The target was pantoate-activating enzyme from Gammaproteobacteria.

Target sequence: MLIIETLLMLRQEVRRWRQQGKRIALVPTMGNLHEGHLTLVDEARARGDIVIVSIFVNPMQFDRADDLARYPRTLQEDCEKLNRHQVDVVFAPLTC

Starting minibinder sequence: QEEEVRFGDDPPVFVIIEAKEVSPNTIRYIIEFKDEDGEGPHYLLLFEIEKNSSIEKQMRAIIRLFFFLLFKQ

The two are predicted to dock like this:
Amino acid sequence: MLIIETLLMLRQEVRRWRQQGKRIALVPTMGNLHEGHLTLVDEARARGDIVIVSIFVNPMQFDRADDLARYPRTLQEDCEKLNRHQVDVVFAPLTC
Amino acid sequence: QEEEVRFGDDPPVFVIIEAKEVSPNTIRYIIEFKDEDGEGPHYLLLFEIEKNSSIEKQMRAIIRLFFFLLFKQ
């Protein structure tokens, strides 16, 4: 499972896979994944050759200090779940 | 049911292949897209949104995000 942090790298891999004739399935999420998200990922796995899950962090989610402090742990947990579900790519841009 | 939605400079073509109520307040969408050359379908967008008065707004935002992520600016 590949973790991609920039749009440039994401678009380069997407272009490469499309040149290989791969069908790309995107599952956009806000992170903190639960069974509903994982069921949707399984549907994507069944329909596409490459499964990409995006995890976006809305800046408003970090208005609370506790939420910001927990983000790296939540991302790691989400990636572990996605890896078990055969996801090819996690797109997780950093919010600086 | 086939819907055409225009984004950016070129009109994108997408097809909703599933719109299913998976729980009392949640609708699953599976949408197919073609390449910018009109060949496809080569892309799938899968998401779930809350069943409320903003369904179209939520869907439009997610589709715009898809194009932003996967296509050249």

All structures and binding outcomes described here were computed, not measured in experiments.

## Variant 1

Mutating binder Ile30 to Tyr, Pro41 to Asp, Phe66 to Leu and Phe71 to Glu was predicted to weaken binding greatly relative to the starting design. Ile30 had rested against target Arg47 and Phe66 against target Leu26, whereas the other two had little or no contact. The variant could not be placed reliably on the target, so the cause remained unclear.

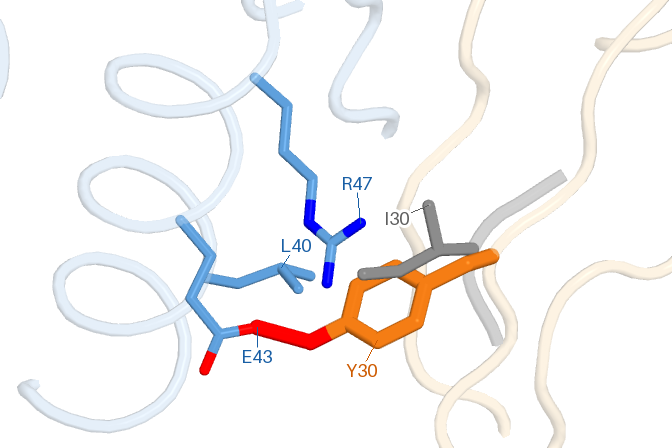
Binder Ile30 to Tyr, with the old side chain in gray, the new one in orange and target Leu40, Glu43 and Arg47 in blue. Here and below, any dashes link polar atoms that lie close in one sampled model; the text follows the consensus of the predictions, so the two can differ.

## Variant 2

With Asp35 to Arg and Phe66 to Met, the binder scored far below the starting design, which remained the current lead. Asp35 had formed a salt bridge with target Arg18, but Arg35 found no lasting partner. Met66 still touched target Leu26 and also reached Phe91. Losing the charge pair may have been costly, although packing shifted elsewhere too.

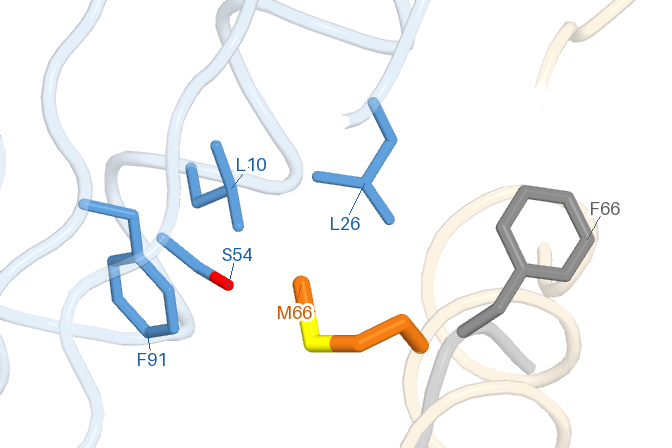
Binder Phe66 to Met, with target Leu10, Leu26, Ser54 and Phe91.

## Variant 3

Predicted affinity fell sharply with binder Leu46 to Glu and Leu70 to Trp. Leu46, on the binder's third strand, had nestled among target Val27, Leu40, Glu43 and Ala44, while Leu70, on its helix, had met target Val14. No dependable complex emerged. A carboxylate would plausibly be unfavorable in a largely nonpolar pocket beside Glu43, though the bulky tryptophan may also have interfered.

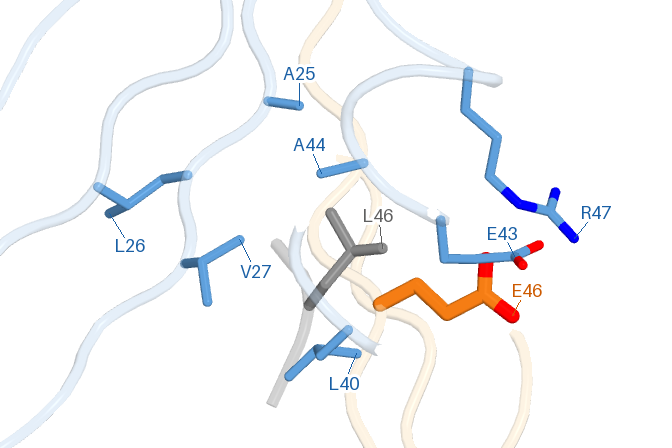
Binder Leu46 to Glu, overlaid on the earlier design's pose, with target Val27, Leu40, Glu43 and Ala44.

## Variant 4

Binder Leu44 to Phe and Phe71 to Leu left predicted binding about the same and were not retained. Like leucine, Phe44 lay against target Arg23, Ala25 and Arg47 and formed backbone hydrogen bonds with Ile24 and Leu26. Such strand pairing uses main-chain atoms, which may explain the tolerance. Binder position 71 had no persistent contact in either form.

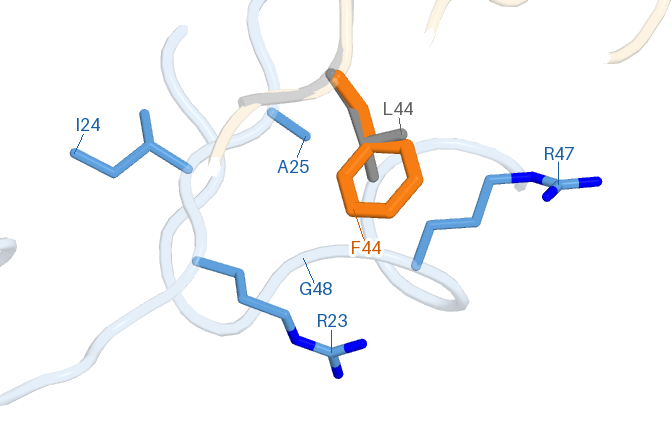
Binder Leu44 to Phe, with target Arg23, Ile24, Ala25 and Arg47.

## Variant 5

The predicted effect of binder Leu45 to Tyr and Leu65 to Phe was negative. Leu45 had packed against target Leu26 and Pro28, but tyrosine kept only Leu26. Phe65 gained target Phe56, while binder Leu69 lost target Phe91. The larger rings may have disturbed the fit of the binder's strand and helix against this hydrophobic surface.

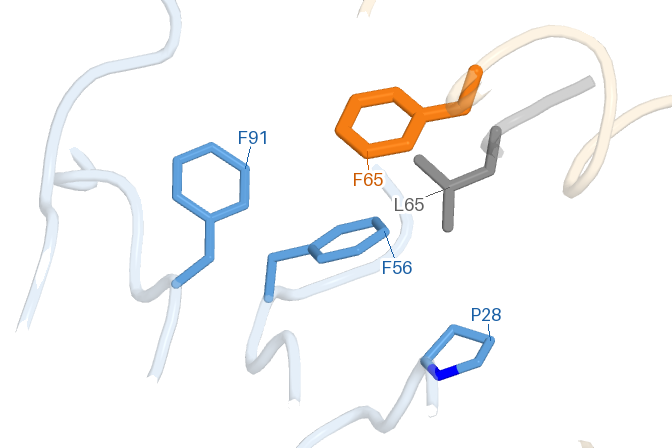
Binder Leu65 to Phe, with target Pro28, Phe56 and Phe91.

## Variant 6

A binder carrying Leu45 to Gln and Leu65 to Met was less likely to bind, by the model. Gln45 retained target Pro28 but lost Leu26, and Met65 reached target Phe56. A polar amide is probably a poor substitute for leucine on this nonpolar patch, and the added helix contact did not appear to compensate.

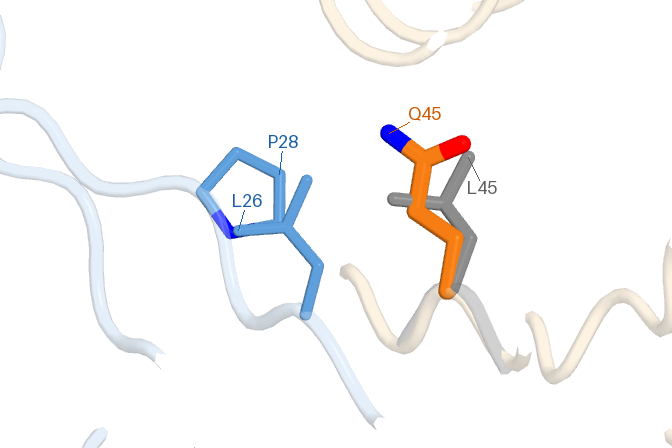
Binder Leu45 to Gln, with target Leu26 and Pro28.

## Variant 7

Binder Ile17 to Val and His42 to Phe scored about level with the current lead, still the starting design. Phe42 gave up histidine's hydrogen bond to target Arg18 but kept the packing there and the backbone pairing with target Ile24. That side-chain bond therefore seemed dispensable. Binder Ile17 had only grazed target Arg47.

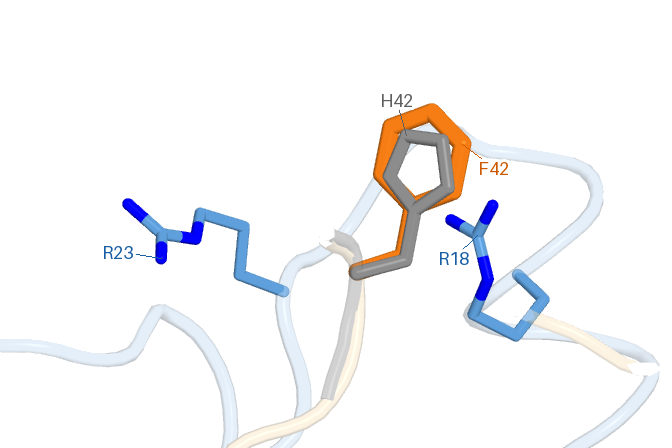
Binder His42 to Phe, with target Arg18 and Arg23.

## Variant 8

Mutating binder Arg28 to Ser and Phe68 to Lys was predicted to weaken binding. The short serine scarcely reached target Leu40, against which arginine had lain. Lys68 preserved the backbone hydrogen bond to target Arg11 but lost the ring's contact with Leu7. Both mutations removed packing against a target leucine, and either could have contributed.

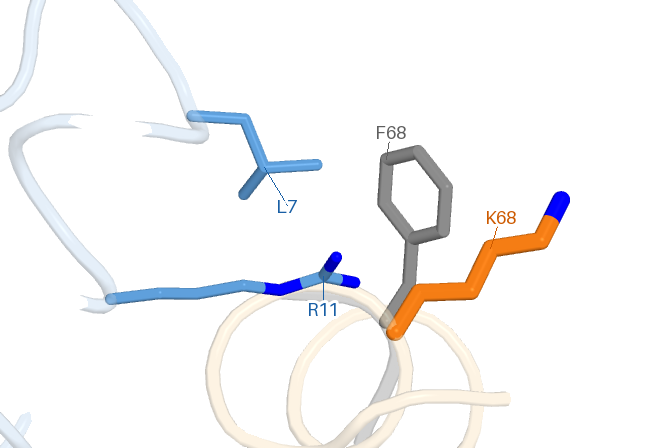
Binder Phe68 to Lys, with target Leu7 and Arg11.

## Variant 9

Predicted affinity rose with binder Ile62 to Lys and Phe71 to Ile, and this variant became the current lead. Position 62 only brushed target Pro28 before and after, and position 71 still had no consistent partner on the target. The contacts did not explain the gain.

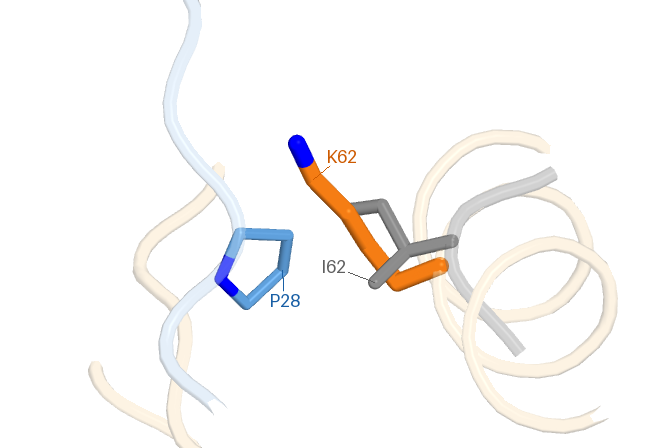
Binder Ile62 to Lys, with target Pro28.

## Variant 10

Binder Arg28 to Leu, Tyr43 to Phe, Leu46 to Arg and Leu70 to Arg together scored far below the new lead. The binder's position became too uncertain to assign contacts. Charged side chains had replaced the leucines facing the target's Val27 and Leu40 pocket and its Val14 and Leu26 surface, a likely penalty. Phe43 also lacked the hydroxyl of Tyr43, a residue that had hydrogen-bonded to target Arg18.

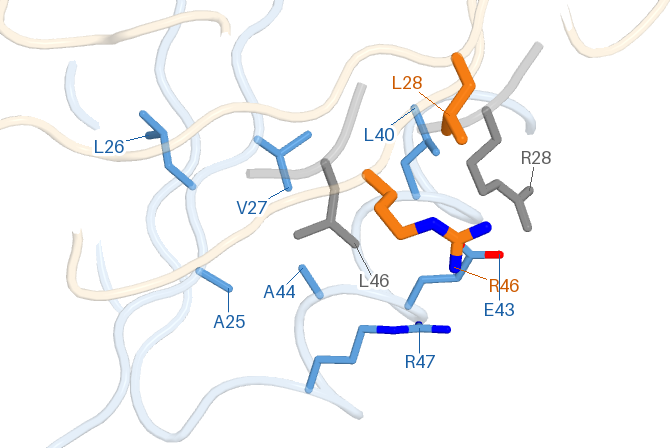
Binder Leu46 to Arg and Arg28 to Leu, with target Val27, Leu40, Glu43 and Ala44.

## Variant 11

Combining binder His42 to Tyr, Leu44 to Ile, Leu69 to Asn and Lys72 to Gln had a negative predicted effect. Positions 42 and 44 kept their strand pairing. Leu69 had engaged target Leu10, Phe56 and Phe91, whereas Asn69 touched only Leu7, and Gln72 lost a backbone hydrogen bond to target Arg11. Withdrawing leucine from that hydrophobic cluster was a plausible cause, but it was not isolated.

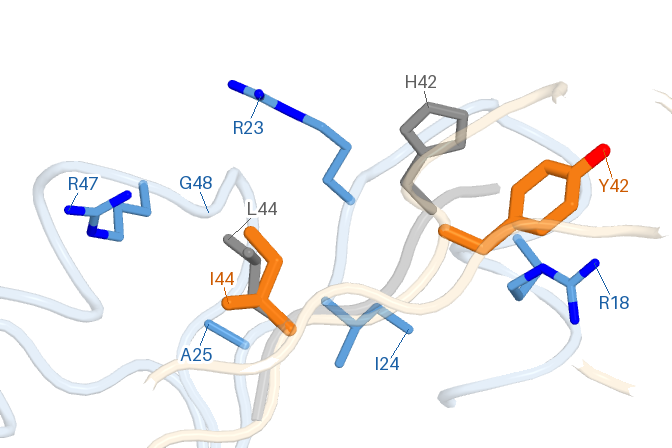
Binder Leu44 to Ile and His42 to Tyr, with target Arg18, Arg23, Ala25 and Arg47.

## Variant 12

Predicted affinity was essentially unchanged by binder Leu44 to Val and Glu48 to Leu, so the current lead stood. Valine preserved leucine's packing partners and backbone bonds. Leu48 settled against target Gly36, His37 and Leu40, an area glutamate had hardly reached, but this extra coverage brought no evident benefit.

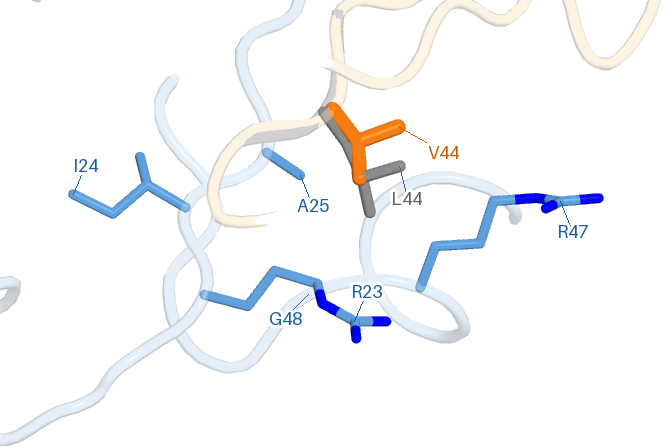
Binder Leu44 to Val, with target Arg23, Ile24, Ala25 and Arg47.

## Variant 13

With Glu18 to Arg, Leu44 to Tyr, Leu46 to Tyr and Phe68 to Asp, the binder was much less likely to bind, by the model. At binder position 18, a salt bridge with target Arg47 gave way to a close approach of positive charges. Tyr46 lost target Val27 and extended to Ala25 and Arg47, while binder positions 30 and 44 no longer touched Arg47. Asp68 lost target Leu7. Strand pairing survived, suggesting that repulsion and altered packing were responsible.

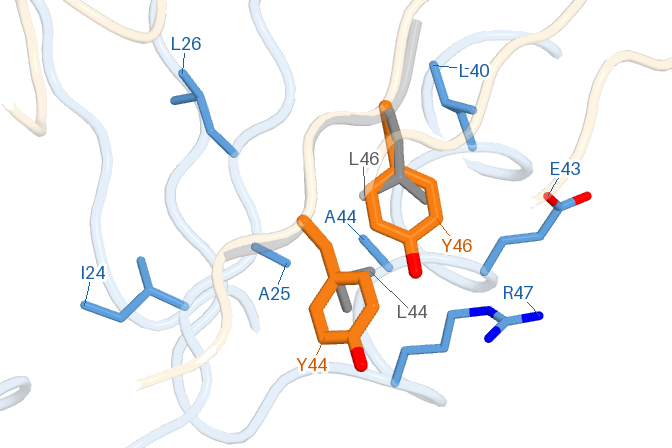
Binder Leu46 to Tyr and Leu44 to Tyr, with target Ala25, Leu40, Glu43 and Arg47.

## Variant 14

Binder Leu46 to Glu and Lys72 to Glu were predicted to weaken binding severely. Leu46 had occupied the pocket by target Val27 and Leu40, and Lys72 had made a backbone hydrogen bond to target Arg11. As in variant 3, no reliable binding mode was found. The shared Glu46 pointed to charge in the pocket as the likely problem.

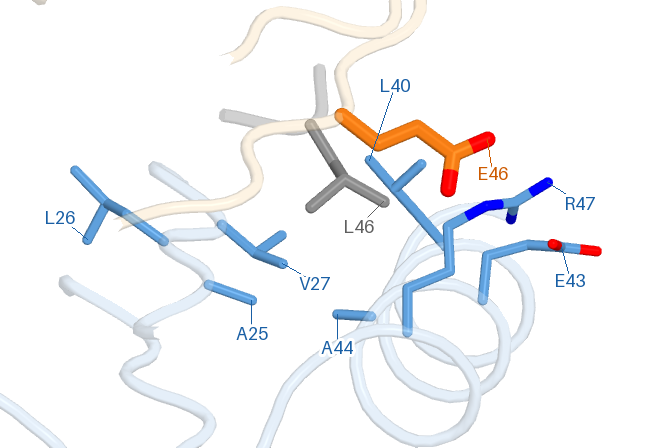
Binder Leu46 to Glu, superimposed on the earlier design's pose, with target Val27, Leu40, Glu43 and Ala44.

## Variant 15

The predicted effect of binder Asp35 to Glu and Leu44 to Val was roughly neutral, and the current lead was kept. The longer Glu35 formed a salt bridge with target Arg18, which Asp35 did not maintain in this lead. Val44 kept its strand pairing but lost target Arg47. These changes may have offset each other, or both may have mattered little.

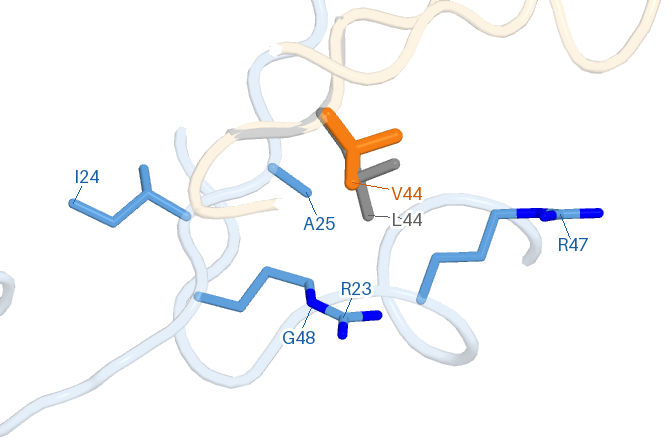
Binder Leu44 to Val, shown with target Arg23, Ala25 and Arg47.

## Variant 16

A binder with Val5 to Glu, Pro12 to Leu, Thr26 to Glu and Leu44 to Val scored above the current lead and replaced it. The first three positions had no sustained target contact before or after. Val44 retained target Arg23, Ala25 and the backbone bonds, but not Arg47. The contacts offered no clear explanation, although replacing a proline in the binder's first strand may have helped its own sheet.

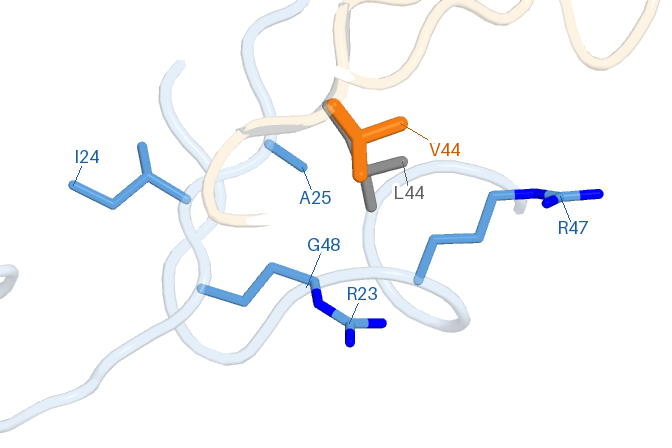
Binder Leu44 to Val, with target Arg23, Ile24, Ala25, Arg47 and Gly48.

## Variant 17

Predicted affinity fell steeply with binder Ile17 to Thr and Leu45 to Ala. Position 17 had been marginal to the interface, but Ala45 lost target Pro28 and only skimmed Leu26. Binder Leu46, Leu65 and Phe68 also lost target Val27, Phe56 and Leu7, respectively. Trimming leucine to a methyl group probably loosened the hydrophobic interface, despite gains that included a salt bridge from binder Glu18 to target Arg47.

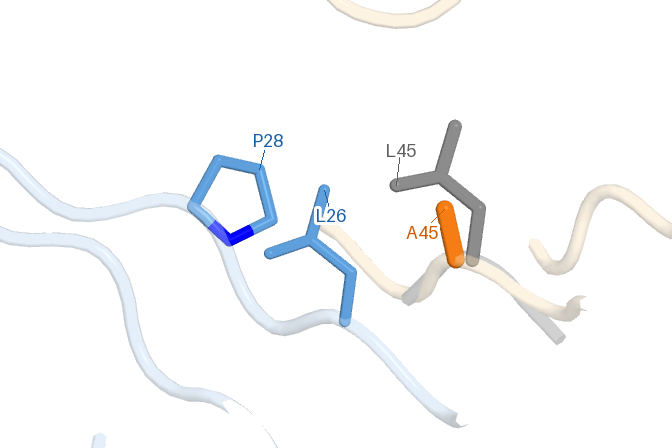
Binder Leu45 to Ala, with target Leu26 and Pro28.

## Variant 18

Binder Ile31 to Leu and Val44 to Tyr were predicted to strengthen binding, and both were carried forward. Tyr44 maintained the strand pairing and the contact with target Ala25 while exchanging Arg23 for Arg47. An aromatic ring can lie favorably against arginine, but Phe44 had brought no gain in variant 4. Leu31 made no stable target contact and might have acted through the binder's fold, so neither mutation could be credited alone.

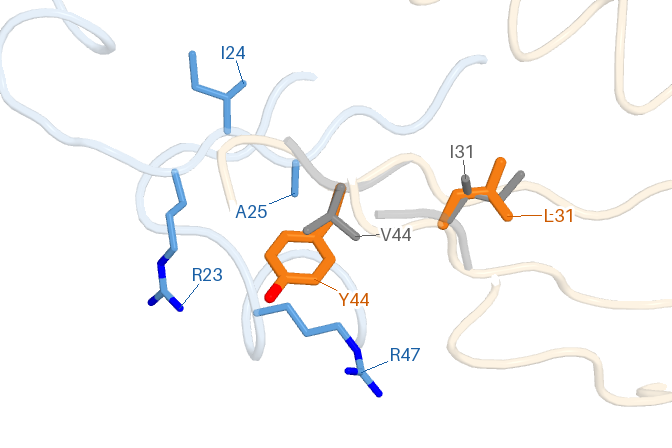
Binder Val44 to Tyr and Ile31 to Leu, with target Arg23, Ile24, Ala25 and Arg47.

## Variant 19

Binder Pro41 to Leu, Tyr43 to Phe, Glu48 to Met and Leu69 to His scored far below the current lead. His69 left target Leu10 and Phe91 for Leu7 and a backbone hydrogen bond to Arg11. Binder Phe43 and His42 both lost target Arg18, which Leu41 hardly reached, while Met48 gained target His37. Poorer packing at both the hydrophobic cluster and Arg18 may have caused the decline.

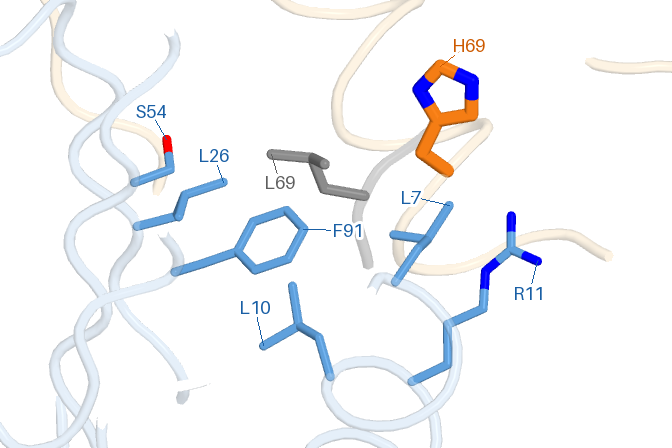
Binder Leu69 to His, with target Leu7, Leu10, Arg11 and Phe91.

## Final design

Variant 18 was the best overall, with predicted binding far above that of the starting design. It carried Val5 to Glu, Pro12 to Leu, Thr26 to Glu, Ile31 to Leu, Leu44 to Tyr, Ile62 to Lys and Phe71 to Ile, and its interface was modelled with confidence.

Final sequence: QEEEERFGDDPLVFVIIEAKEVSPNEIRYILEFKDEDGEGPHYYLLFEIEKNSSIEKQMRAKIRLFFFLLIKQ

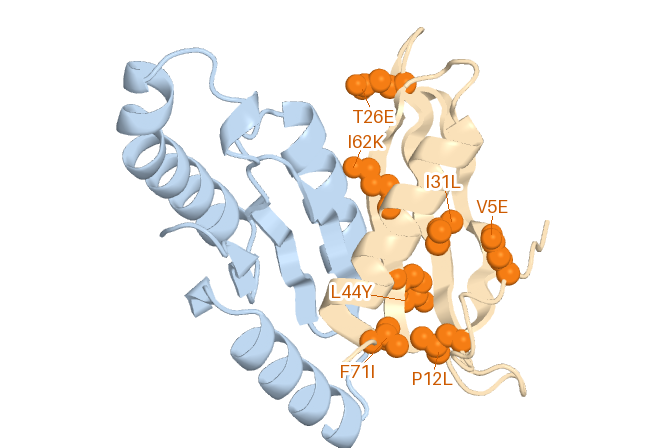
The whole final complex, with the target in pale blue, the binder in pale orange and side chains that differ from the start as orange spheres.

## What the predictions favored

The predictions favored a binder strand whose positions 42, 44 and 46 paired through the backbone with target Ile24 and Leu26. Leucine was preferred at binder position 46, in the pocket of target Val27, Leu40, Glu43 and Ala44, and at position 45, against target Leu26 and Pro28. Position 44 accepted aliphatic or aromatic side chains. Binder His42 and Tyr43 covered target Arg18, while binder Arg28 and Ile30 met target Leu40 and Arg47, respectively.

On the binder helix, the model favored hydrophobic side chains: Phe66 against target Leu26, Phe68 against Leu7, Leu69 against Leu10 and Phe91, and Leu70 against Leu10, Val14 and Leu26.

Because mutations were always combined, individual preferences remained inferences. The predictions argued against charge or tyrosine at binder position 46, small, polar or aromatic replacements at 45, polar or charged residues at 68 and 69, and positive charge facing target Arg18 or Arg47. Added peripheral contacts did not reliably help, and every predicted gain left the central leucines and these helix residues in place.